Scientist: The target is an ArsR family transcriptional regulator from the Bacillus cereus group: MLLHDYPLKTREILIVFDLLRVMNKDNVIQPGDKELYEICGYGGPRYFKKHLDKLIHLGIINKKEINKKVILTFNNRLVAAGELGPKIFT

The starting nanobody, numbered sequentially like the target, is: QVQLVESGGGLVQAGGSLRLSCAASGFDFSRGIFAWYRQAPGKEREWVAAIDANGGYTKYADSVKGRFTISRDNAKNTVYLQMNSLKPEDTAVYYCYVLTYSHYWGQGTQVTVSA

In silico complex, binder last:
Amino acid sequence: MLLHDYPLKTREILIVFDLLRVMNKDNVIQPGDKELYEICGYGGPRYFKKHLDKLIHLGIINKKEINKKVILTFNNRLVAAGELGPKIFT
Amino acid sequence: QVQLVESGGGLVQAGGSLRLSCAASGFDFSRGIFAWYRQAPGKEREWVAAIDANGGYTKYADSVKGRFTISRDNAKNTVYLQMNSLKPEDTAVYYCYVLTYSHYWGQGTQVTVSA
Repeated sequence: MLLHDYPLKTREILIVFDLLRVMNKDNVIQPGDKELYEICGYGGPRYFKKHLDKLIHLGIINKKEINKKVILTFNNRLVAAGELGPKIFT
Repeated sequence: QVQLVESGGGLVQAGGSLRLSCAASGFDFSRGIFAWYRQAPGKEREWVAAIDANGGYTKYADSVKGRFTISRDNAKNTVYLQMNSLKPEDTAVYYCYVLTYSHYWGQGTQVTVSA
């Protein structure tokens, strides 16, 4: 079981809050000229990436590459995490 | 299906107060992370405040910190935005947003602050 029966931890919730701050009306995360780890208050990318990857794995954040540019959205990617979605959010 | 219905907007003079409500249905409200956003004419939609599922964590945009308070009442399935010391630059359509196992926007409520 890749997914456990517990909700998002405080650090993931705080990252979600900071990413919501820079989300546009189309649910696209648009940090502008700053790095996402800076937006989320991290001094560098290493620990931040671990938490972001968890959010992507859980399907809370969808990662796409379009024209060699990485796009992050708050899309429902819960097909593989169908078990996670209900337990994380319901 | 999920519904978010904002209310409580209106016309108010600078220095005044309004309380916005976001009535939610169609999902387990107690698991939703809520935020308020606003969009002024000719500008991009901007984040205002967020509250976690149990109300333990809140965060505010610097422009509203100290003046606005986000809260939730899980018994009424409603999220609030108390807006005090309103300024003309707070004029916007205010939108409720929820993140659950998916994400949903309300249709918005107009707030107009006259000088």

Colleague: Every structure and binding verdict here comes from prediction, not measurement.

Scientist: Take glutamate in place of the binder's Tyr97, which rests against target Leu20 and Met23. Would it be preferred over the starting template?

Colleague: No, the template is predicted to bind better. The design has no reliable pose, probably because a carboxylate suits that greasy patch poorly.

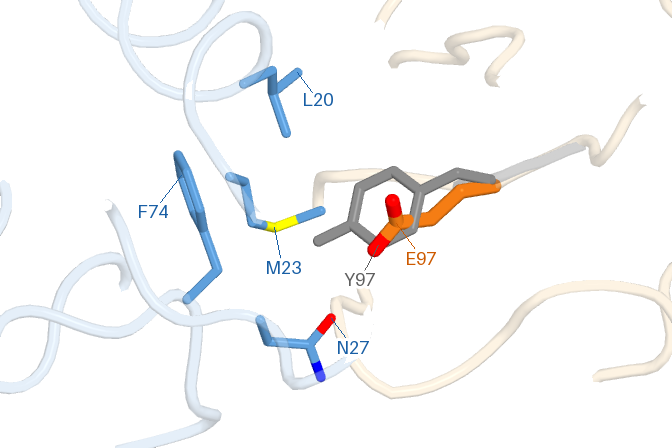
Glutamate replacing Tyr97 near Leu20 and Met23, with old side chains gray, new ones orange and target residues blue. Only one of the repeated predictions is pictured each time, with dashes for its possible hydrogen bonds; the text counts only contacts that most of the models share.

Scientist: What about glycine in place of Asp52 and tryptophan in place of Tyr101? The originals touch target Phe17 and Leu78, respectively. Is binding tighter?

Colleague: No, predicted binding is weaker, with no dependable pose. Glycine may loosen CDR2, but either swap could be responsible.

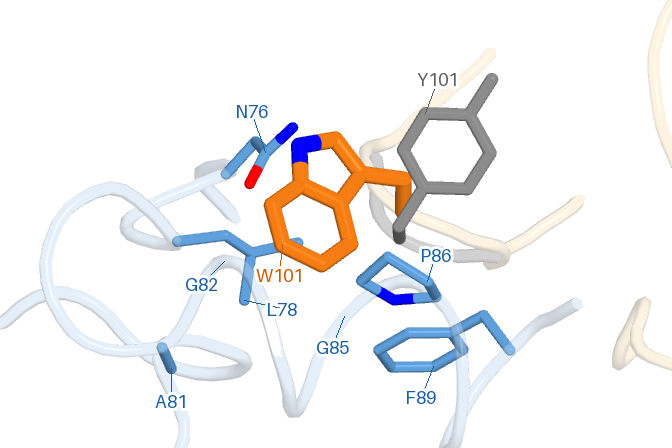
Tryptophan replacing Tyr101 near Leu78 and Phe89.

Scientist: What is the verdict on glutamate in place of His103, which hydrogen-bonds to target Asn27?

Colleague: Unfavourable; predicted binding falls and the pose becomes uncertain. A negative charge may be unwelcome there.

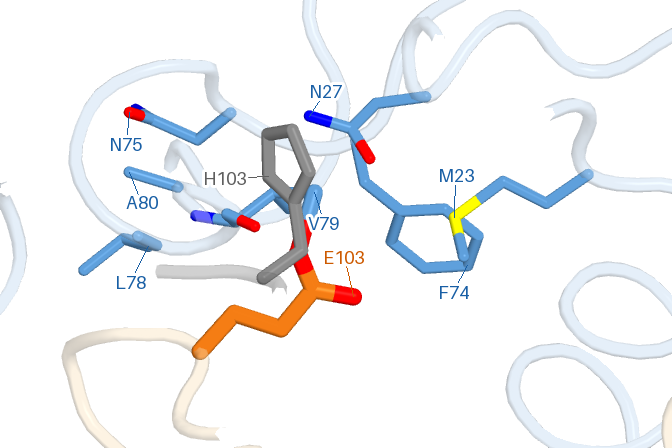
Glutamate replacing His103 near Asn27 and Phe74.

Scientist: Would methionine in place of Ile33, proline in place of Tyr57 and isoleucine in place of Thr58 be preferred? Ile33 and Tyr57 lean on target Phe17, Thr58 grazes it, and Tyr57 hydrogen-bonds to target Thr10.

Colleague: No, the prediction favors the template and cannot place this design reliably. Proline removes both ring and hydroxyl, making it a plausible but unproven culprit.

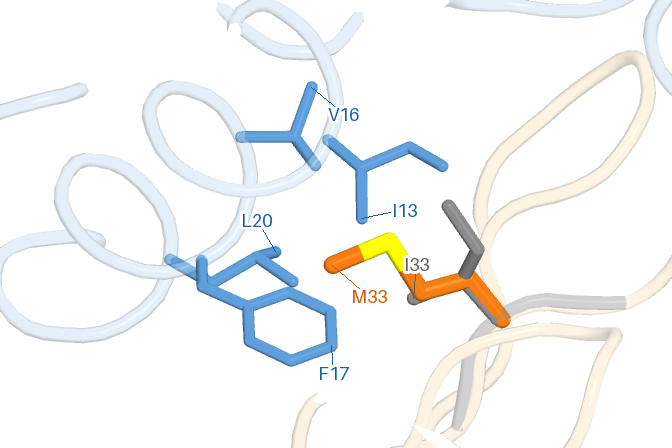
Methionine replacing Ile33 near Val16 and Phe17.

Scientist: Does asparagine in place of Asp52, with arginine in place of His103, tighten binding? The originals meet target Phe17 and Asn27.

Colleague: No, it is predicted to bind less tightly, without a settled pose. Arginine may be too long, though the swaps cannot be separated.

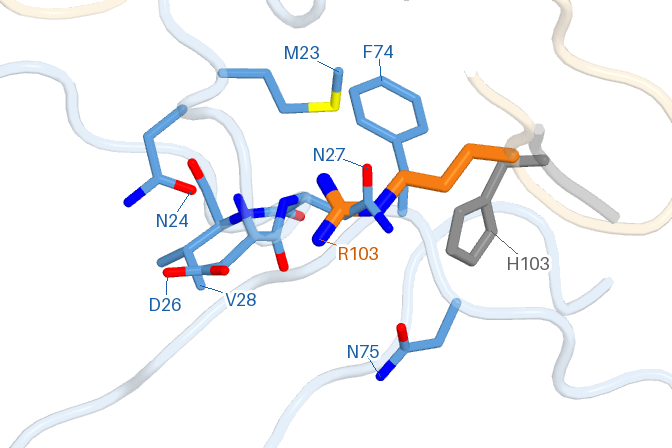
Arginine replacing His103 near Met23 and Asn27.

Scientist: How do you rate leucine in place of Ile51, threonine in place of Lys59 and arginine in place of His103? Ile51 skims target Phe17, Lys59 touches it and salt-bridges to target Asp18, and His103 bonds to Asn27.

Colleague: Unfavourable; computed binding drops and no trustworthy pose emerges. Threonine cannot keep the salt bridge, but arginine is also a suspect.

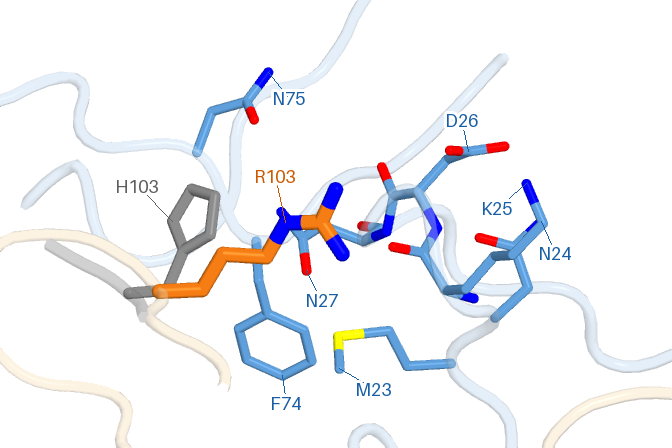
Arginine replacing His103 near Asp26 and Asn27.

Scientist: Would arginine in place of Leu99 and phenylalanine in place of Tyr101 be preferred? The originals contact target Phe74 and Leu78.

Colleague: No, the template is predicted to do better, and this pose is unresolved. Putting a charge against Phe74 may be costly.

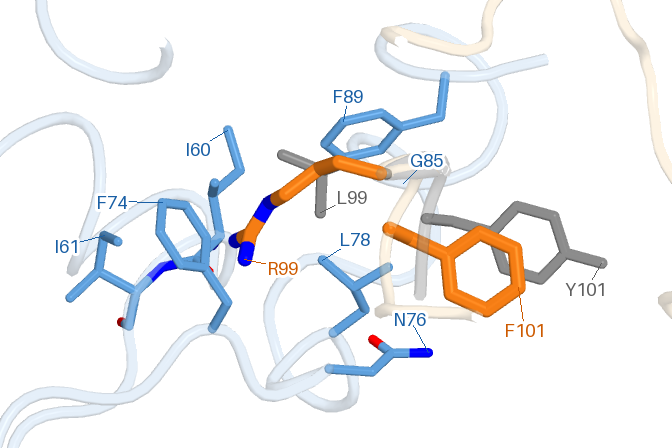
Arginine replacing Leu99 and phenylalanine replacing Tyr101 near Phe74 and Leu78.

Scientist: Consider threonine in place of Asp28, isoleucine in place of Thr100 and asparagine in place of His103. Asp28 brushes target Phe89, Thr100 has no lasting contact, and His103 bonds to Asn27. Is that tighter?

Colleague: No, predicted binding is about as tight, so the template stays. The pose shifts: Thr28 and Asn103 hold no stable contact, Ile100 grazes target Asn76, and binder Tyr57 reaches target Ile13. Gains and losses may cancel.

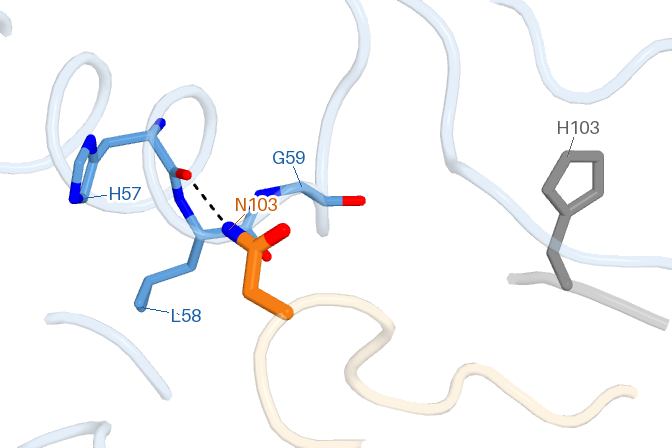
Asparagine replacing His103, with target His57, Leu58 and Gly59.

Scientist: And phenylalanine in place of Tyr57, tyrosine in place of Leu99 and lysine in place of Tyr101? The originals meet target Thr10 and Phe17, Phe74, and Leu78, respectively.

Colleague: Unfavourable; expected binding goes down, with no convincing pose. Losing the hydroxyl that bonds to Thr10, crowding Phe74 or putting charge beside Leu78 could each contribute.

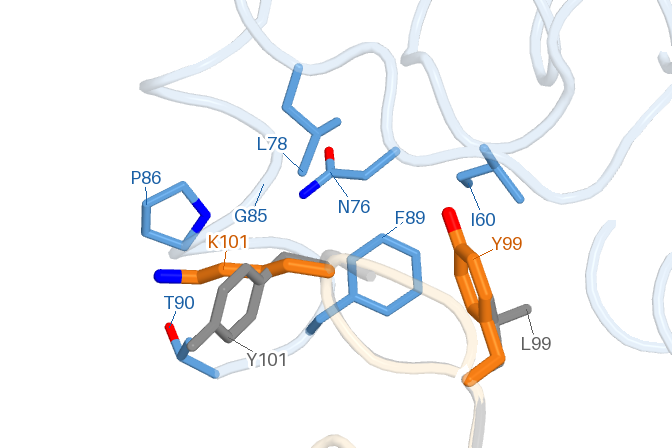
Tyrosine replacing Leu99 and lysine replacing Tyr101 near Ile60, Leu78 and Phe89.

Scientist: Would lysine in place of Arg31, which has no regular target contact, be preferred?

Colleague: Yes, it is predicted to bind better and becomes the template. Lys31 lies against target His4. The charge is unchanged, so its slimmer tip may simply fit better.

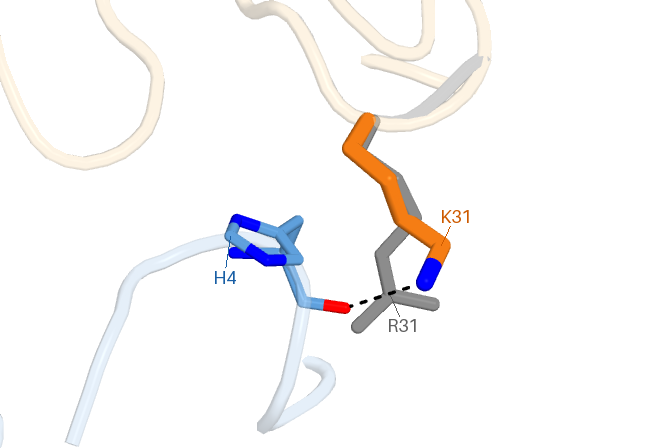
Lysine replacing Arg31 beside His4.

Scientist: Next is tryptophan in place of both Tyr97 and Tyr101, with threonine in place of His103. In this template, Tyr97 meets target Leu20, Met23 and Asn27; Tyr101 meets Leu2, His4, Val79 and Phe89; and His103 bonds to Asn27, Asn76 and the Asn75 backbone. Does it bind more tightly?

Colleague: Yes, in the prediction, and all three swaps carry forward. The pose shifts. Trp97 keeps the old contacts and adds target Phe74, while Trp101 retains only Phe89. Thr103 loses Asn76 but touches Phe74 and pairs backbone to backbone with Asn75. Binder Leu99 gains target Ile60, though Tyr57 loses its bond to Thr10. Broader hydrophobic cover and backbone pairing may explain the shared gain.

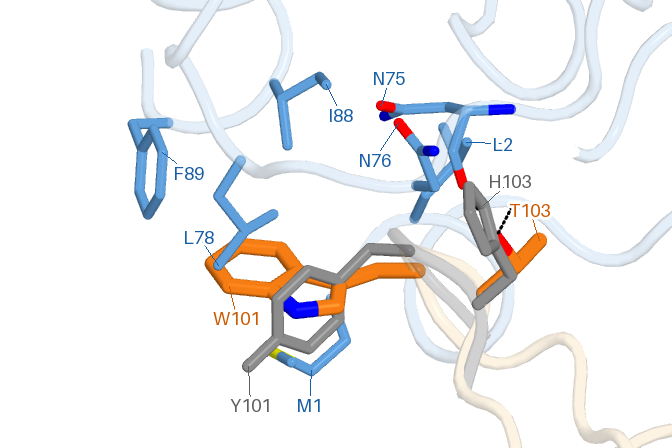
Tryptophan replacing Tyr101 and threonine replacing His103 near Asn75 and Phe89.

Scientist: What is your verdict on tyrosine in place of Thr103, which bonds to target Asn27 and the Asn75 backbone?

Colleague: Unfavourable; predicted binding declines. Tyr103 bonds to target Asn27 and Asn76, but the backbone bonds with Asn75 disappear. Those seem to matter more than added bulk.

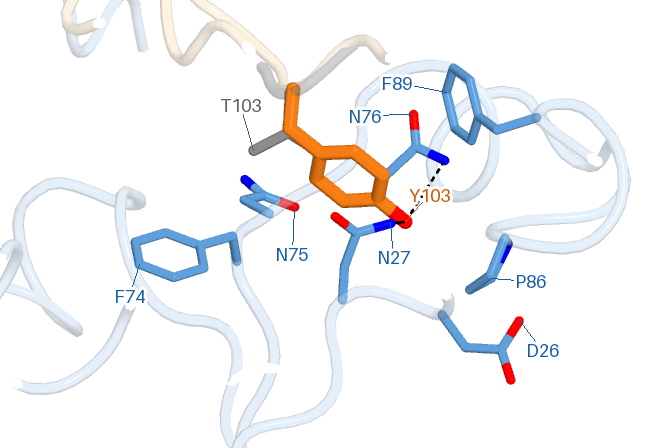
Tyrosine replacing Thr103 near Asn27, Asn75 and Asn76.

Scientist: Would tyrosine in place of Trp101, now against target Phe89, be preferred?

Colleague: No; neither is predicted to bind better, so tryptophan stays. Tyr101 only skims target Glu83, Gly85 and Pro86, and binder Thr103 loses its Asn27 bond. That suggests the earlier gain owes more to the swaps at 97 or 103.

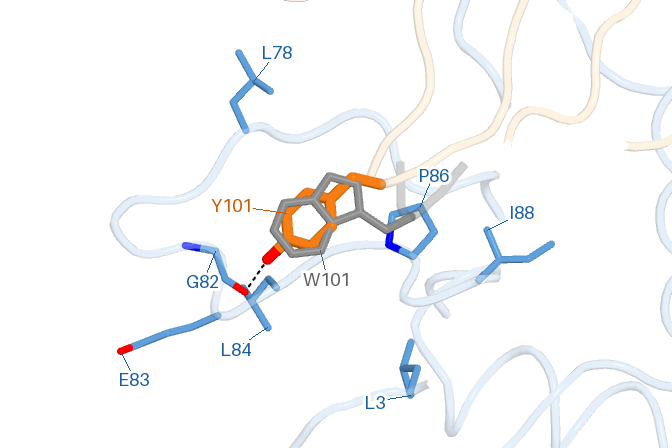
Tyrosine replacing Trp101 near Glu83 and Pro86.

Scientist: Does tryptophan in place of Ala50, which sits against target Phe17, tighten binding?

Colleague: No, predicted binding is far weaker, with no credible pose. There is probably no room for an indole where a methyl group already meets the target.

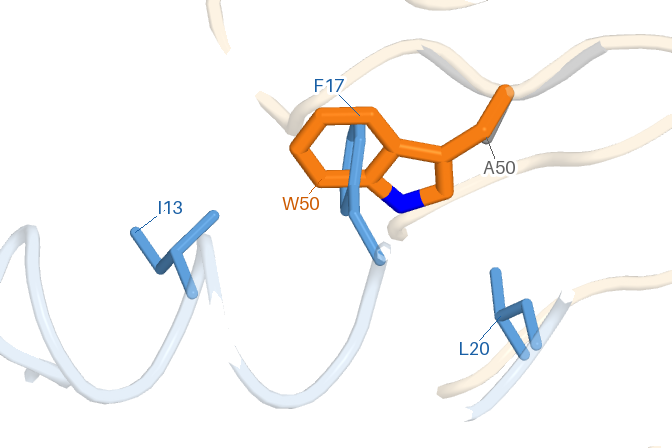
Tryptophan replacing Ala50 near Phe17 and Leu20.

Scientist: How about glutamate in place of Thr103, the partner of target Asn27, Phe74 and Asn75?

Colleague: Very unfavourable; computed binding falls sharply and no firm pose remains. Glutamate now loses in both backgrounds, perhaps because its charge is partly buried or repelled by target Asp26.

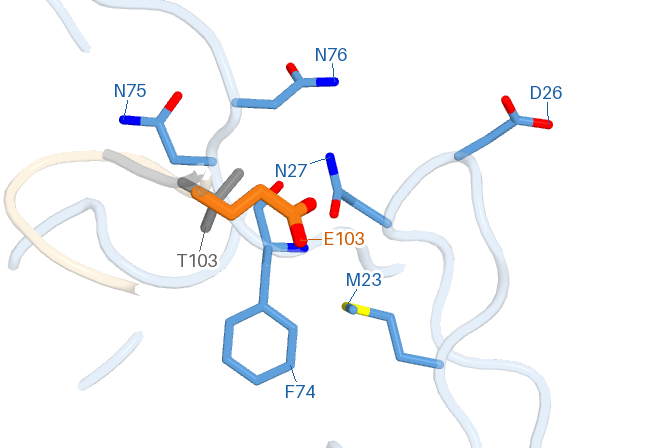
Glutamate replacing Thr103 near Asp26, Asn27 and Asn75.

Scientist: Would isoleucine in place of Ser30 and phenylalanine in place of Ile51 be preferred? Ser30 makes no consistent contact, and Ile51 only brushes target Phe17.

Colleague: Yes, the pair is predicted to bind better and joins the template. Ile30 meets target Leu3, while Phe51 still just brushes Phe17. Binder Ile33 gains target Val16, Asp52 gains Ile13, and Tyr57 trades contact with Leu14 for its Thr10 bond. New hydrophobic contact or a reseated CDR2 could account for it.

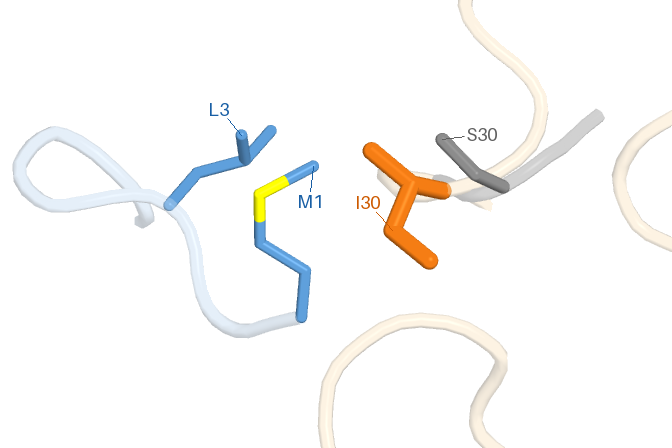
Isoleucine replacing Ser30 near Met1 and Leu3.

Scientist: Does valine in place of Ala53, with phenylalanine in place of Gly55, bind more tightly? Ala53 has no lasting contact, and Gly55 grazes target Leu2.

Colleague: Yes, more tightly by prediction, and both swaps are kept. Val53 still has no stable contact, but Phe55 settles against target Tyr6 and Ile13. Covering that nonpolar surface is the likelier cause, though neither swap appears alone.

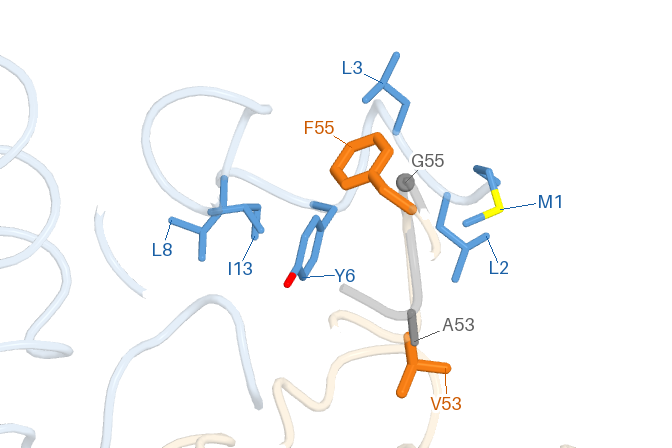
Valine replacing Ala53 and phenylalanine replacing Gly55 near Tyr6 and Ile13.

Scientist: Which design is best overall?

Colleague: That one, predicted to bind far better than the start, with a confidently modelled interface: QVQLVESGGGLVQAGGSLRLSCAASGFDFIKGIFAWYRQAPGKEREWVAAFDVNFGYTKYADSVKGRFTISRDNAKNTVYLQMNSLKPEDTAVYYCWVLTWSTYWGQGTQVTVSA

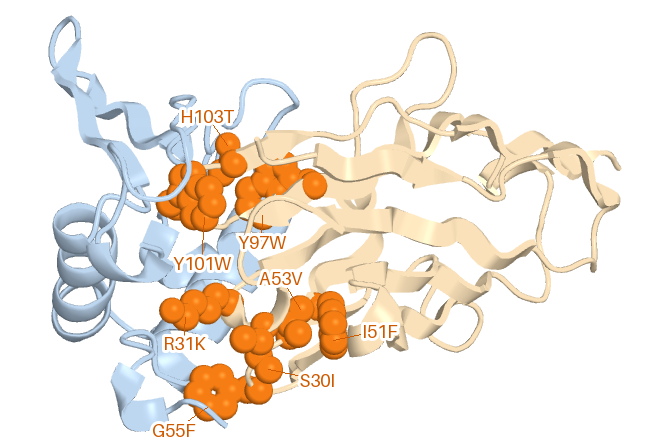
The final complex, with the target pale blue, the binder pale orange and changed side chains as orange spheres.

Scientist: So what does this target want from a binder?

Colleague: The predictions favor nonpolar cover for its helix from Ile13 to Leu20. Binder Ile33, a small Ala50, Asp52 and Tyr57 surround target Phe17, with Trp47 against Leu20 and Phe55 reaching Tyr6 and Ile13. Binder Trp97 and Leu99 together cover target Leu20, Met23, Ile60 and Phe74. Lysine is favored over arginine at binder position 31, while 101 accepts tryptophan or tyrosine.

Polar contacts frame that core: binder Tyr57 with target Thr10, Lys59 with Asp18, Tyr37 with the Leu20 backbone, Trp105 with Asn27, and a compact Thr103 with the Asn75 backbone. The predictions argue against glutamate at 97 or 103, tryptophan at 50 and tyrosine at 103. Replacing Asp52, Tyr57, Lys59 or Leu99 also looks risky, although that evidence comes only from combined swaps.